Fitting a minibinder to a bacterial NADH dehydrogenase

This site on a bacterial NADH dehydrogenase mixes greasy side chains with charged ones. A binder has to shield the greasy ones from water without stranding the charges, which need either water or a partner. Our candidate is a helical minibinder of 89 residues. Every structure and binding effect described here comes from computation, with nothing measured at the bench.

Target sequence: MSDLRKIDSIIARYEKSEESLLAVLQDLQREFNYVPKEGIIRLSQAMDVPLSKIYAMGTFYKALSLNPRGRHVIKVCTGTACHLKGAGLMVEAIERDLNVRCGETTQDKNFTLETVNCVGACAMSPVVVVGDDYHGHISPSKVTDTIKKYRQ

Starting binder: GNLRYLKLLKQIEKLLKHIKKQKKKFKKKYGEDSEEYQYIKVFEKNIEKLLKRYKKKEGDIEEFEEEFRNLQKLFYYLFEEEYKEYIKQ

Predicted starting complex, target first:
């Protein structure tokens, strides 16, 4: 399946109008888990709208991301309870295992590593979330085994 | 004032000159039918349209400055290596 074909099909769902821009960007985000740069360029051409306007929308709305995101987003809680229980060591263990820095996506596009302040599950601390899966009471020594389950 | 206008005009023209140079390199490197060449052509066209509107004074200078800032950020996002060459000049 071609990403470009999918991008064009999403754009084609909407009227050629500036009013359609956000809806297209939201559909692209949903499909790819980020807004691809090819999507921005093709949207600009299809709707006859300046690239700068589309870029500004892509950076303004928190639900949109212009950076590639991995298939699985790993979130390490750094809230007060998790911090006291070694969230920093957890992040370091994951960085070493995946060969990425926090905020980055692996070369194979399988994982993105992030930190979050609170995931609403402090009783389970330390907590690591992979996609929508919460993993509580996890340690730096166990986290790599947990992440391995999501590898392709 | 006039200084602010001329400063932004010079910045837009510098960017356009650089992109025209990079476009020629892209044509040689990737070919005329390549996605890479098509994308830099679209970016060049966007700069040309901004420059044309700016010279005609069709808007507030603050809006043009914001539009140009976003275009520079987009430049880095789309063409990182060419942007790095641009800021070294």

At the start, the binder's second helix lays Y39, V42 and N46 across target I41 and L51. Its third helix sets K73, L74 and Y77 against target Y55. Each step mutates the parent, meaning the best binder so far.

Step 1 combines E35V in the second helix with K73M in the third, and the result is predicted to bind more weakly. Valine cannot keep the salt bridge from binder E35 to target R42, while methionine removes a charge beside target Y55. No reliable bound structure emerges to show which matters more, and the parent stays.

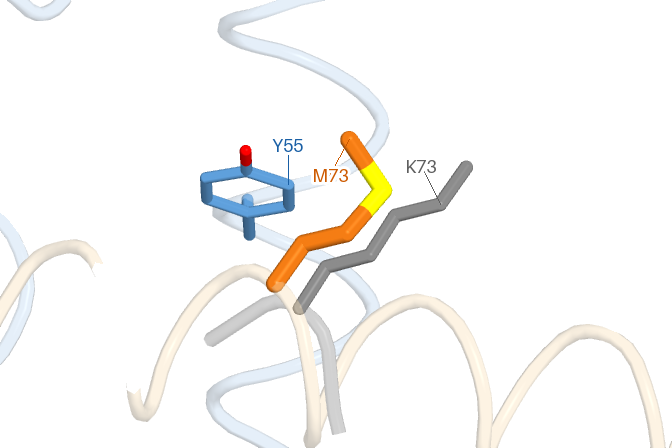
Binder K73M beside target Y55, with the old side chain gray, the new one orange and target residues blue. In every panel, a dashed line is a polar contact in that particular model; the discussion ignores those that don't recur across predictions.

Step 2 makes Y39L, V42L, L74M and Y77Q, for a large predicted loss. The mutations remove aromatic rings from both helices and reshape the side chains covering target I41, L51 and Y55. The variant cannot be placed with confidence, so no single mutation takes the blame.

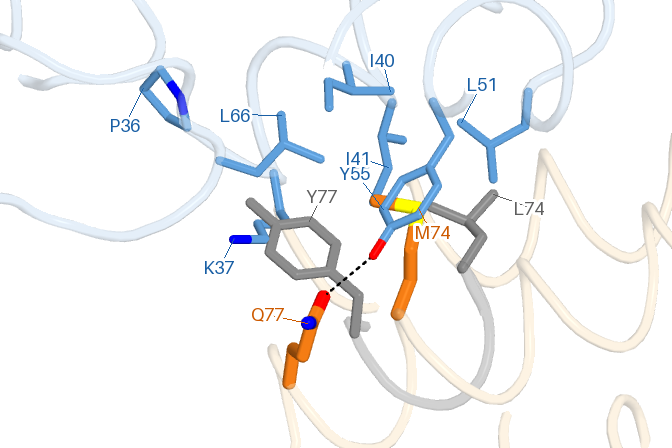
Binder Y77Q and L74M among target K37, I40, L51, Y55 and L66.

With V42I and N70D in step 3, predicted affinity is essentially unchanged. Isoleucine still meets target I41 and Q45 but loses L51, and binder position 70 only grazes target S52, Y55 and A56 either way. Elsewhere a backbone hydrogen bond to target K37 appears and the salt bridge to target R42 goes. Neither mutation is kept.

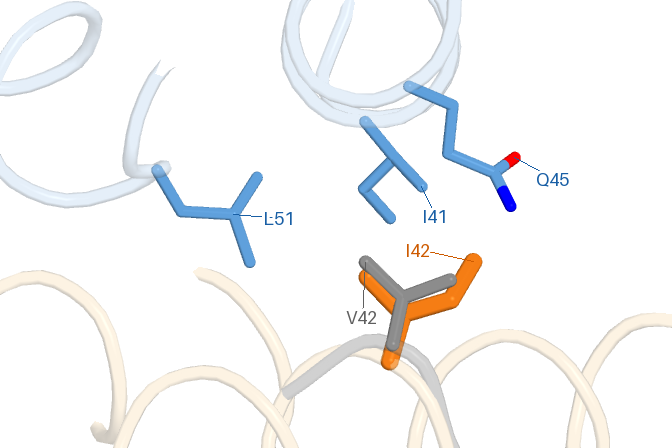
Binder V42I with target I41, Q45 and L51.

Step 4, V42N with Y77F, is computed to be strongly unfavorable. Asparagine puts a polar amide where valine touches target I41 and L51. Phenylalanine drops the hydroxyl from a tyrosine that hydrogen-bonds to the target backbone at V35, K37 and L66. Either could be costly, but the new geometry is uncertain.

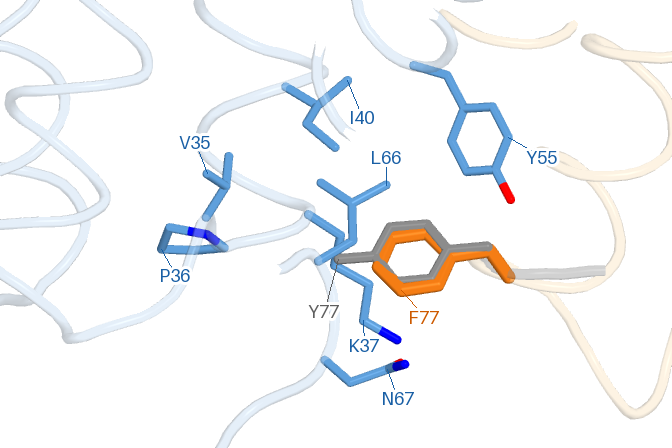
Binder Y77F near target V35, K37, I40, Y55 and L66.

In step 5, Y39L, V42L, K73M and L74F give a variant predicted to bind much more weakly. All the replacements are hydrophobic, at positions facing target I41, L51 or Y55, yet no dependable placement results. Greasiness alone appears insufficient, and the starting design remains the parent.

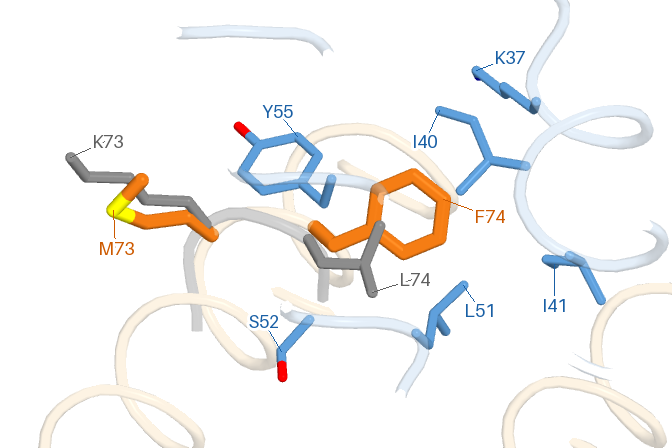
Binder L74F and K73M near target I40, I41, L51 and Y55.

Step 6 introduces K73Y and L74K, and predicted affinity decreases sharply. Binder L74 rests against target L51 and Y55, where a lysine would probably have to bury its charge. The bulkier residue at 73 may also contribute, and there is no trustworthy structure to settle the question.

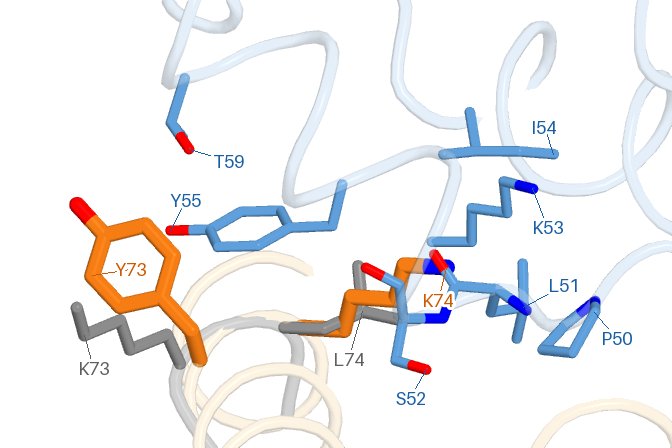
Binder K73Y and L74K, overlaid on the parent's pose, near target L51, S52, I54 and Y55.

Step 7 is the single mutation Y77E, and it brings a predicted gain. The tyrosine's backbone hydrogen bonds disappear, along with its contacts to target I40, Y55 and L66, leaving glutamate against target K37. Meanwhile binder F43 reaches target I41 and L51, and binder K45 forms a salt bridge with target D48. A negative charge near a lysine may help, and losing the ring may let the second helix settle closer. Y77E is carried forward.

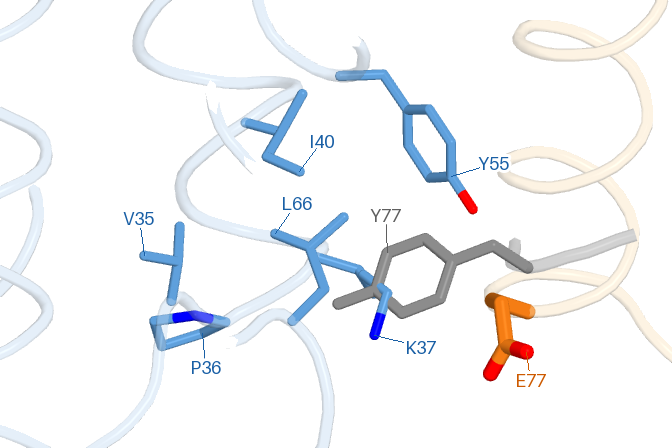
Binder Y77E with target V35, K37, I40, Y55 and L66.

Step 8 adds E35V, Q38R, Y39L and L74F, and this design is predicted to bind more tightly. The binder shifts on the target. Its F74 keeps the leucine's contacts with target I40, L51 and Y55, gives up K37, and extends to I54, L64 and L66, suggesting that the ring fills a hydrophobic hollow more completely. Binder R38 pairs with target E38, where glutamine had no steady partner, and binder V35 and L39 both lie against target K37.

The salt bridge to target D48 is lost, as is the hydrogen bond from binder Y39 to target R42. All four mutations enter the parent and share the credit. Y39L and L74F also appear in step 5, so their value probably depends on the residues around them.

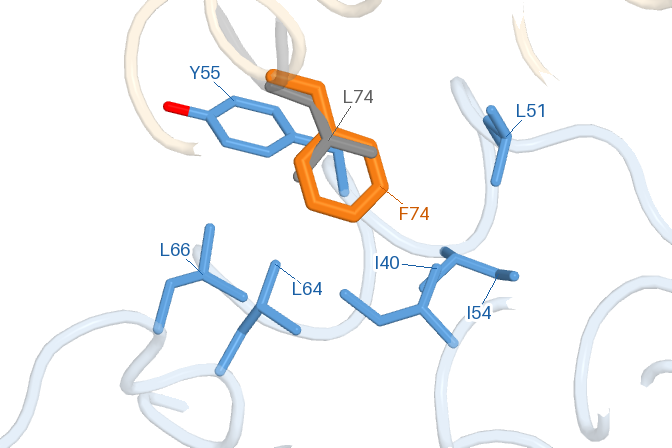
Binder L74F among target I40, L51, I54, Y55, L64 and L66, with the old binder overlaid on the new pose.

R38K and L78Q, in step 9, produce a large predicted loss. Lysine keeps the charge facing target E38 but has less reach than arginine. Glutamine brings a polar group to where binder L78 touches target K37, I40 and L66. That looks the harsher change, though the two are not separated and the binding mode is unclear.

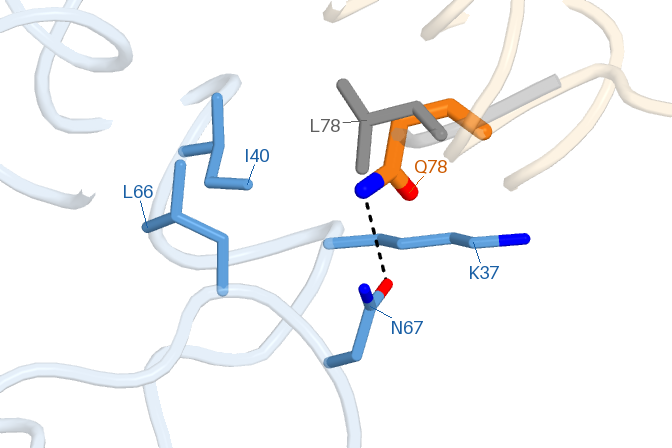
Binder L78Q beside target K37, I40, L66 and N67.

Step 10 tries E67I in the third helix, and predicted affinity decreases steeply. Binder E67 only brushes target S52, and the variant has no well-defined placement. The contacts do not explain this result.

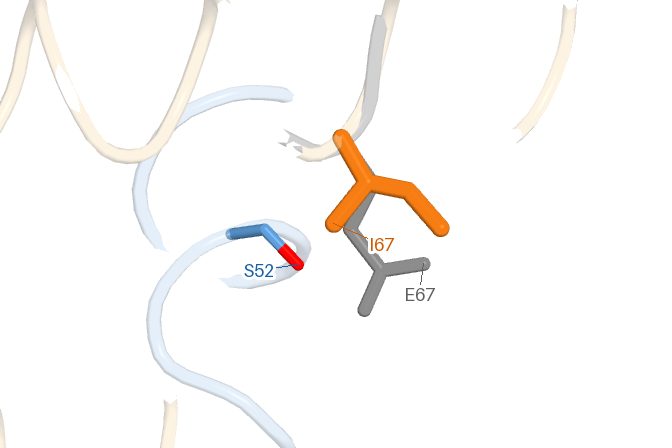
Binder E67I near target S52, overlaid on the parent's pose.

Step 11 brings together L39F, F43R, K49P and F74K, a set computed to be highly unfavorable. With no credible complex to inspect, chemistry offers several suspects. Lysine replaces the ring in the target's hydrophobic hollow, arginine replaces another ring against target L51, and proline tends to disrupt a helix.

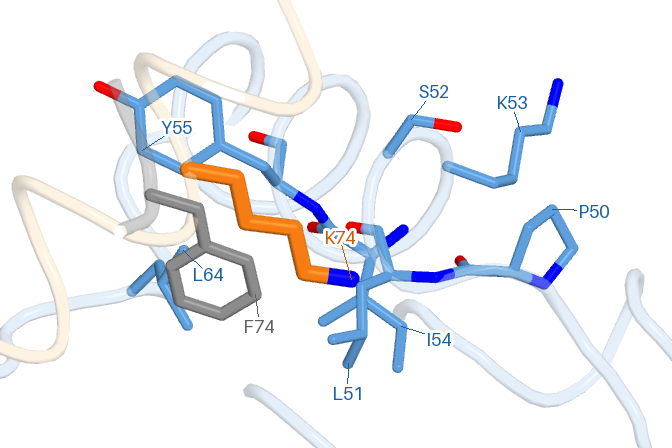
Binder F74K, overlaid on the parent's pose, near target L51, I54, Y55 and L64.

In step 12, L6M in the first helix is predicted to weaken binding. Neither residue has a steady contact with the target, so the effect is presumably indirect. Binder K49 gains a salt bridge to target D48, but binder V35, F74 and E77 lose touch with target E38, L64 and L66, respectively.

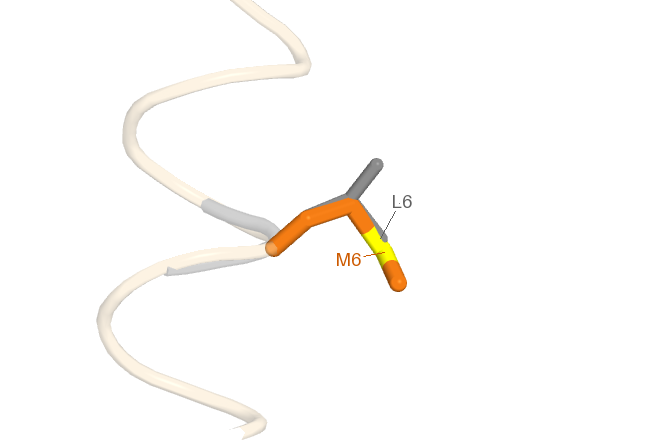
Binder L6M, with the old binder overlaid on the new pose and no target residue close enough to draw.

Step 13 makes L78R alone, and the variant is predicted to bind far more weakly. Its placement is uncertain, but arginine would bring a positive charge beside target K37 and the nonpolar I40 and L66. Together with step 9, this suggests that binder position 78 needs a hydrophobic side chain. The step 8 design is still the parent.

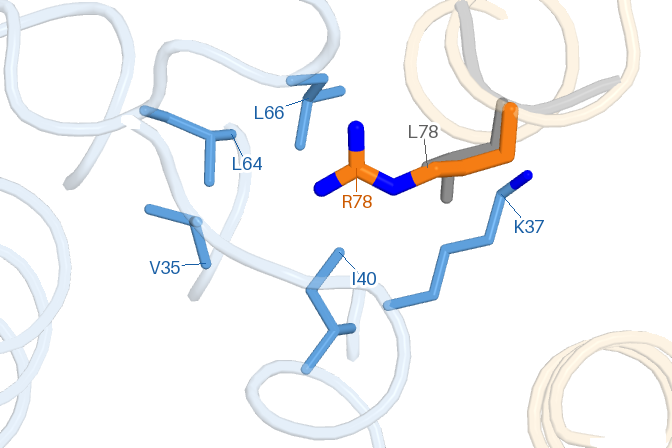
Binder L78R, overlaid on the parent's pose, near target K37, I40, L64 and L66.

Step 14 pairs E36D with V42L in the second helix, and predicted affinity increases. Binder D36 forms a salt bridge to target K37, whereas the longer glutamate had no lasting contact. Binder L42 keeps the valine's contact with target L51 and also reaches I41, which binder R38 now leaves. Either charge pairing or fuller packing could account for the gain, and both mutations are kept.

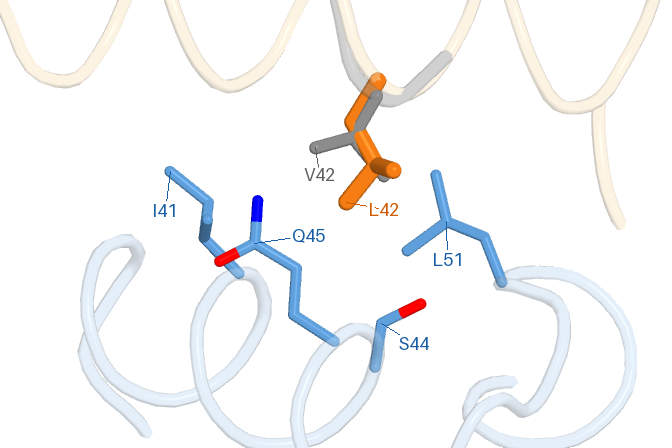
Binder V42L with target I41, S44, Q45 and L51.

Step 15 makes V35E, R38Q, K73E and E77L, with a large predicted loss. Glutamine gives up the salt bridge to target E38, and binder E35 puts a like charge close to that same residue, a plausible source of repulsion. Binder E73 hydrogen-bonds to target Y55 in place of E77, while L77 lies along target L66, N67 and P68. These new contacts apparently do not compensate, and binder L42, F74 and L78 also lose some of their packing. The parent stays.

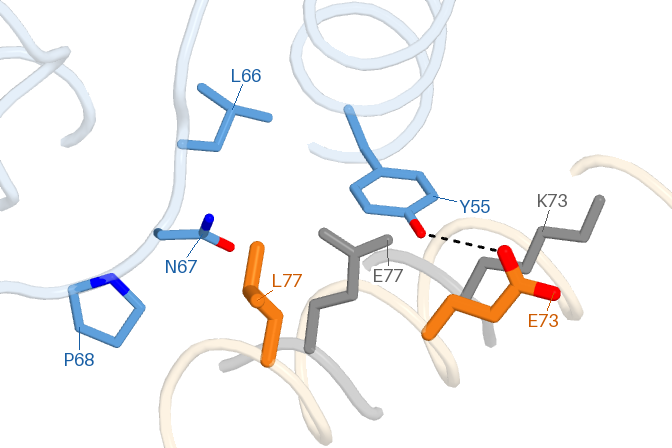
Binder E77L and K73E beside target Y55, L66, N67 and P68.

The best design overall comes from step 14 and is predicted to bind much more tightly than the start, with a confidently modelled interface. It carries E35V, E36D, Q38R, Y39L, V42L, L74F and Y77E.

Final binder: GNLRYLKLLKQIEKLLKHIKKQKKKFKKKYGEDSVDYRLIKLFEKNIEKLLKRYKKKEGDIEEFEEEFRNLQKFFYELFEEEYKEYIKQ

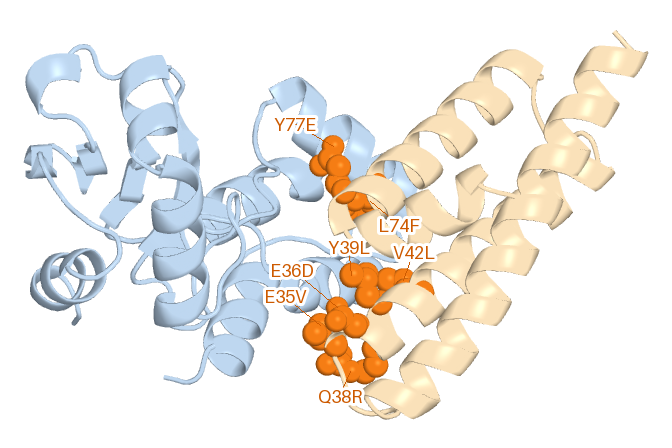
The final complex, with the target pale blue, the binder pale orange and side chains that differ from the start as orange spheres.

Against this target, the predictions favor a hydrophobic center bordered by matched charges. On the binder's third helix, that means an aromatic F74 in the hollow lined by target I40, L51, I54, Y55, L64 and L66, a nonpolar L78 beside it, and E77 hydrogen-bonding to target Y55. On the second helix, hydrophobic L39, L42 and F43 cover target I41 and L51, while N46 hydrogen-bonds to the backbone of target L51. At the rim, the favored pattern is a neutral V35, an acidic D36 facing target K37 and a basic R38 facing target E38, though these were only tested in combinations.

The predictions disfavor charge at binder position 78 and, on evidence from combined mutations, lysine at 74, polar residues at 42 or 78, and an acid next to target E38. They also favor keeping binder L6 and E67, even though these residues make little or no contact with the target.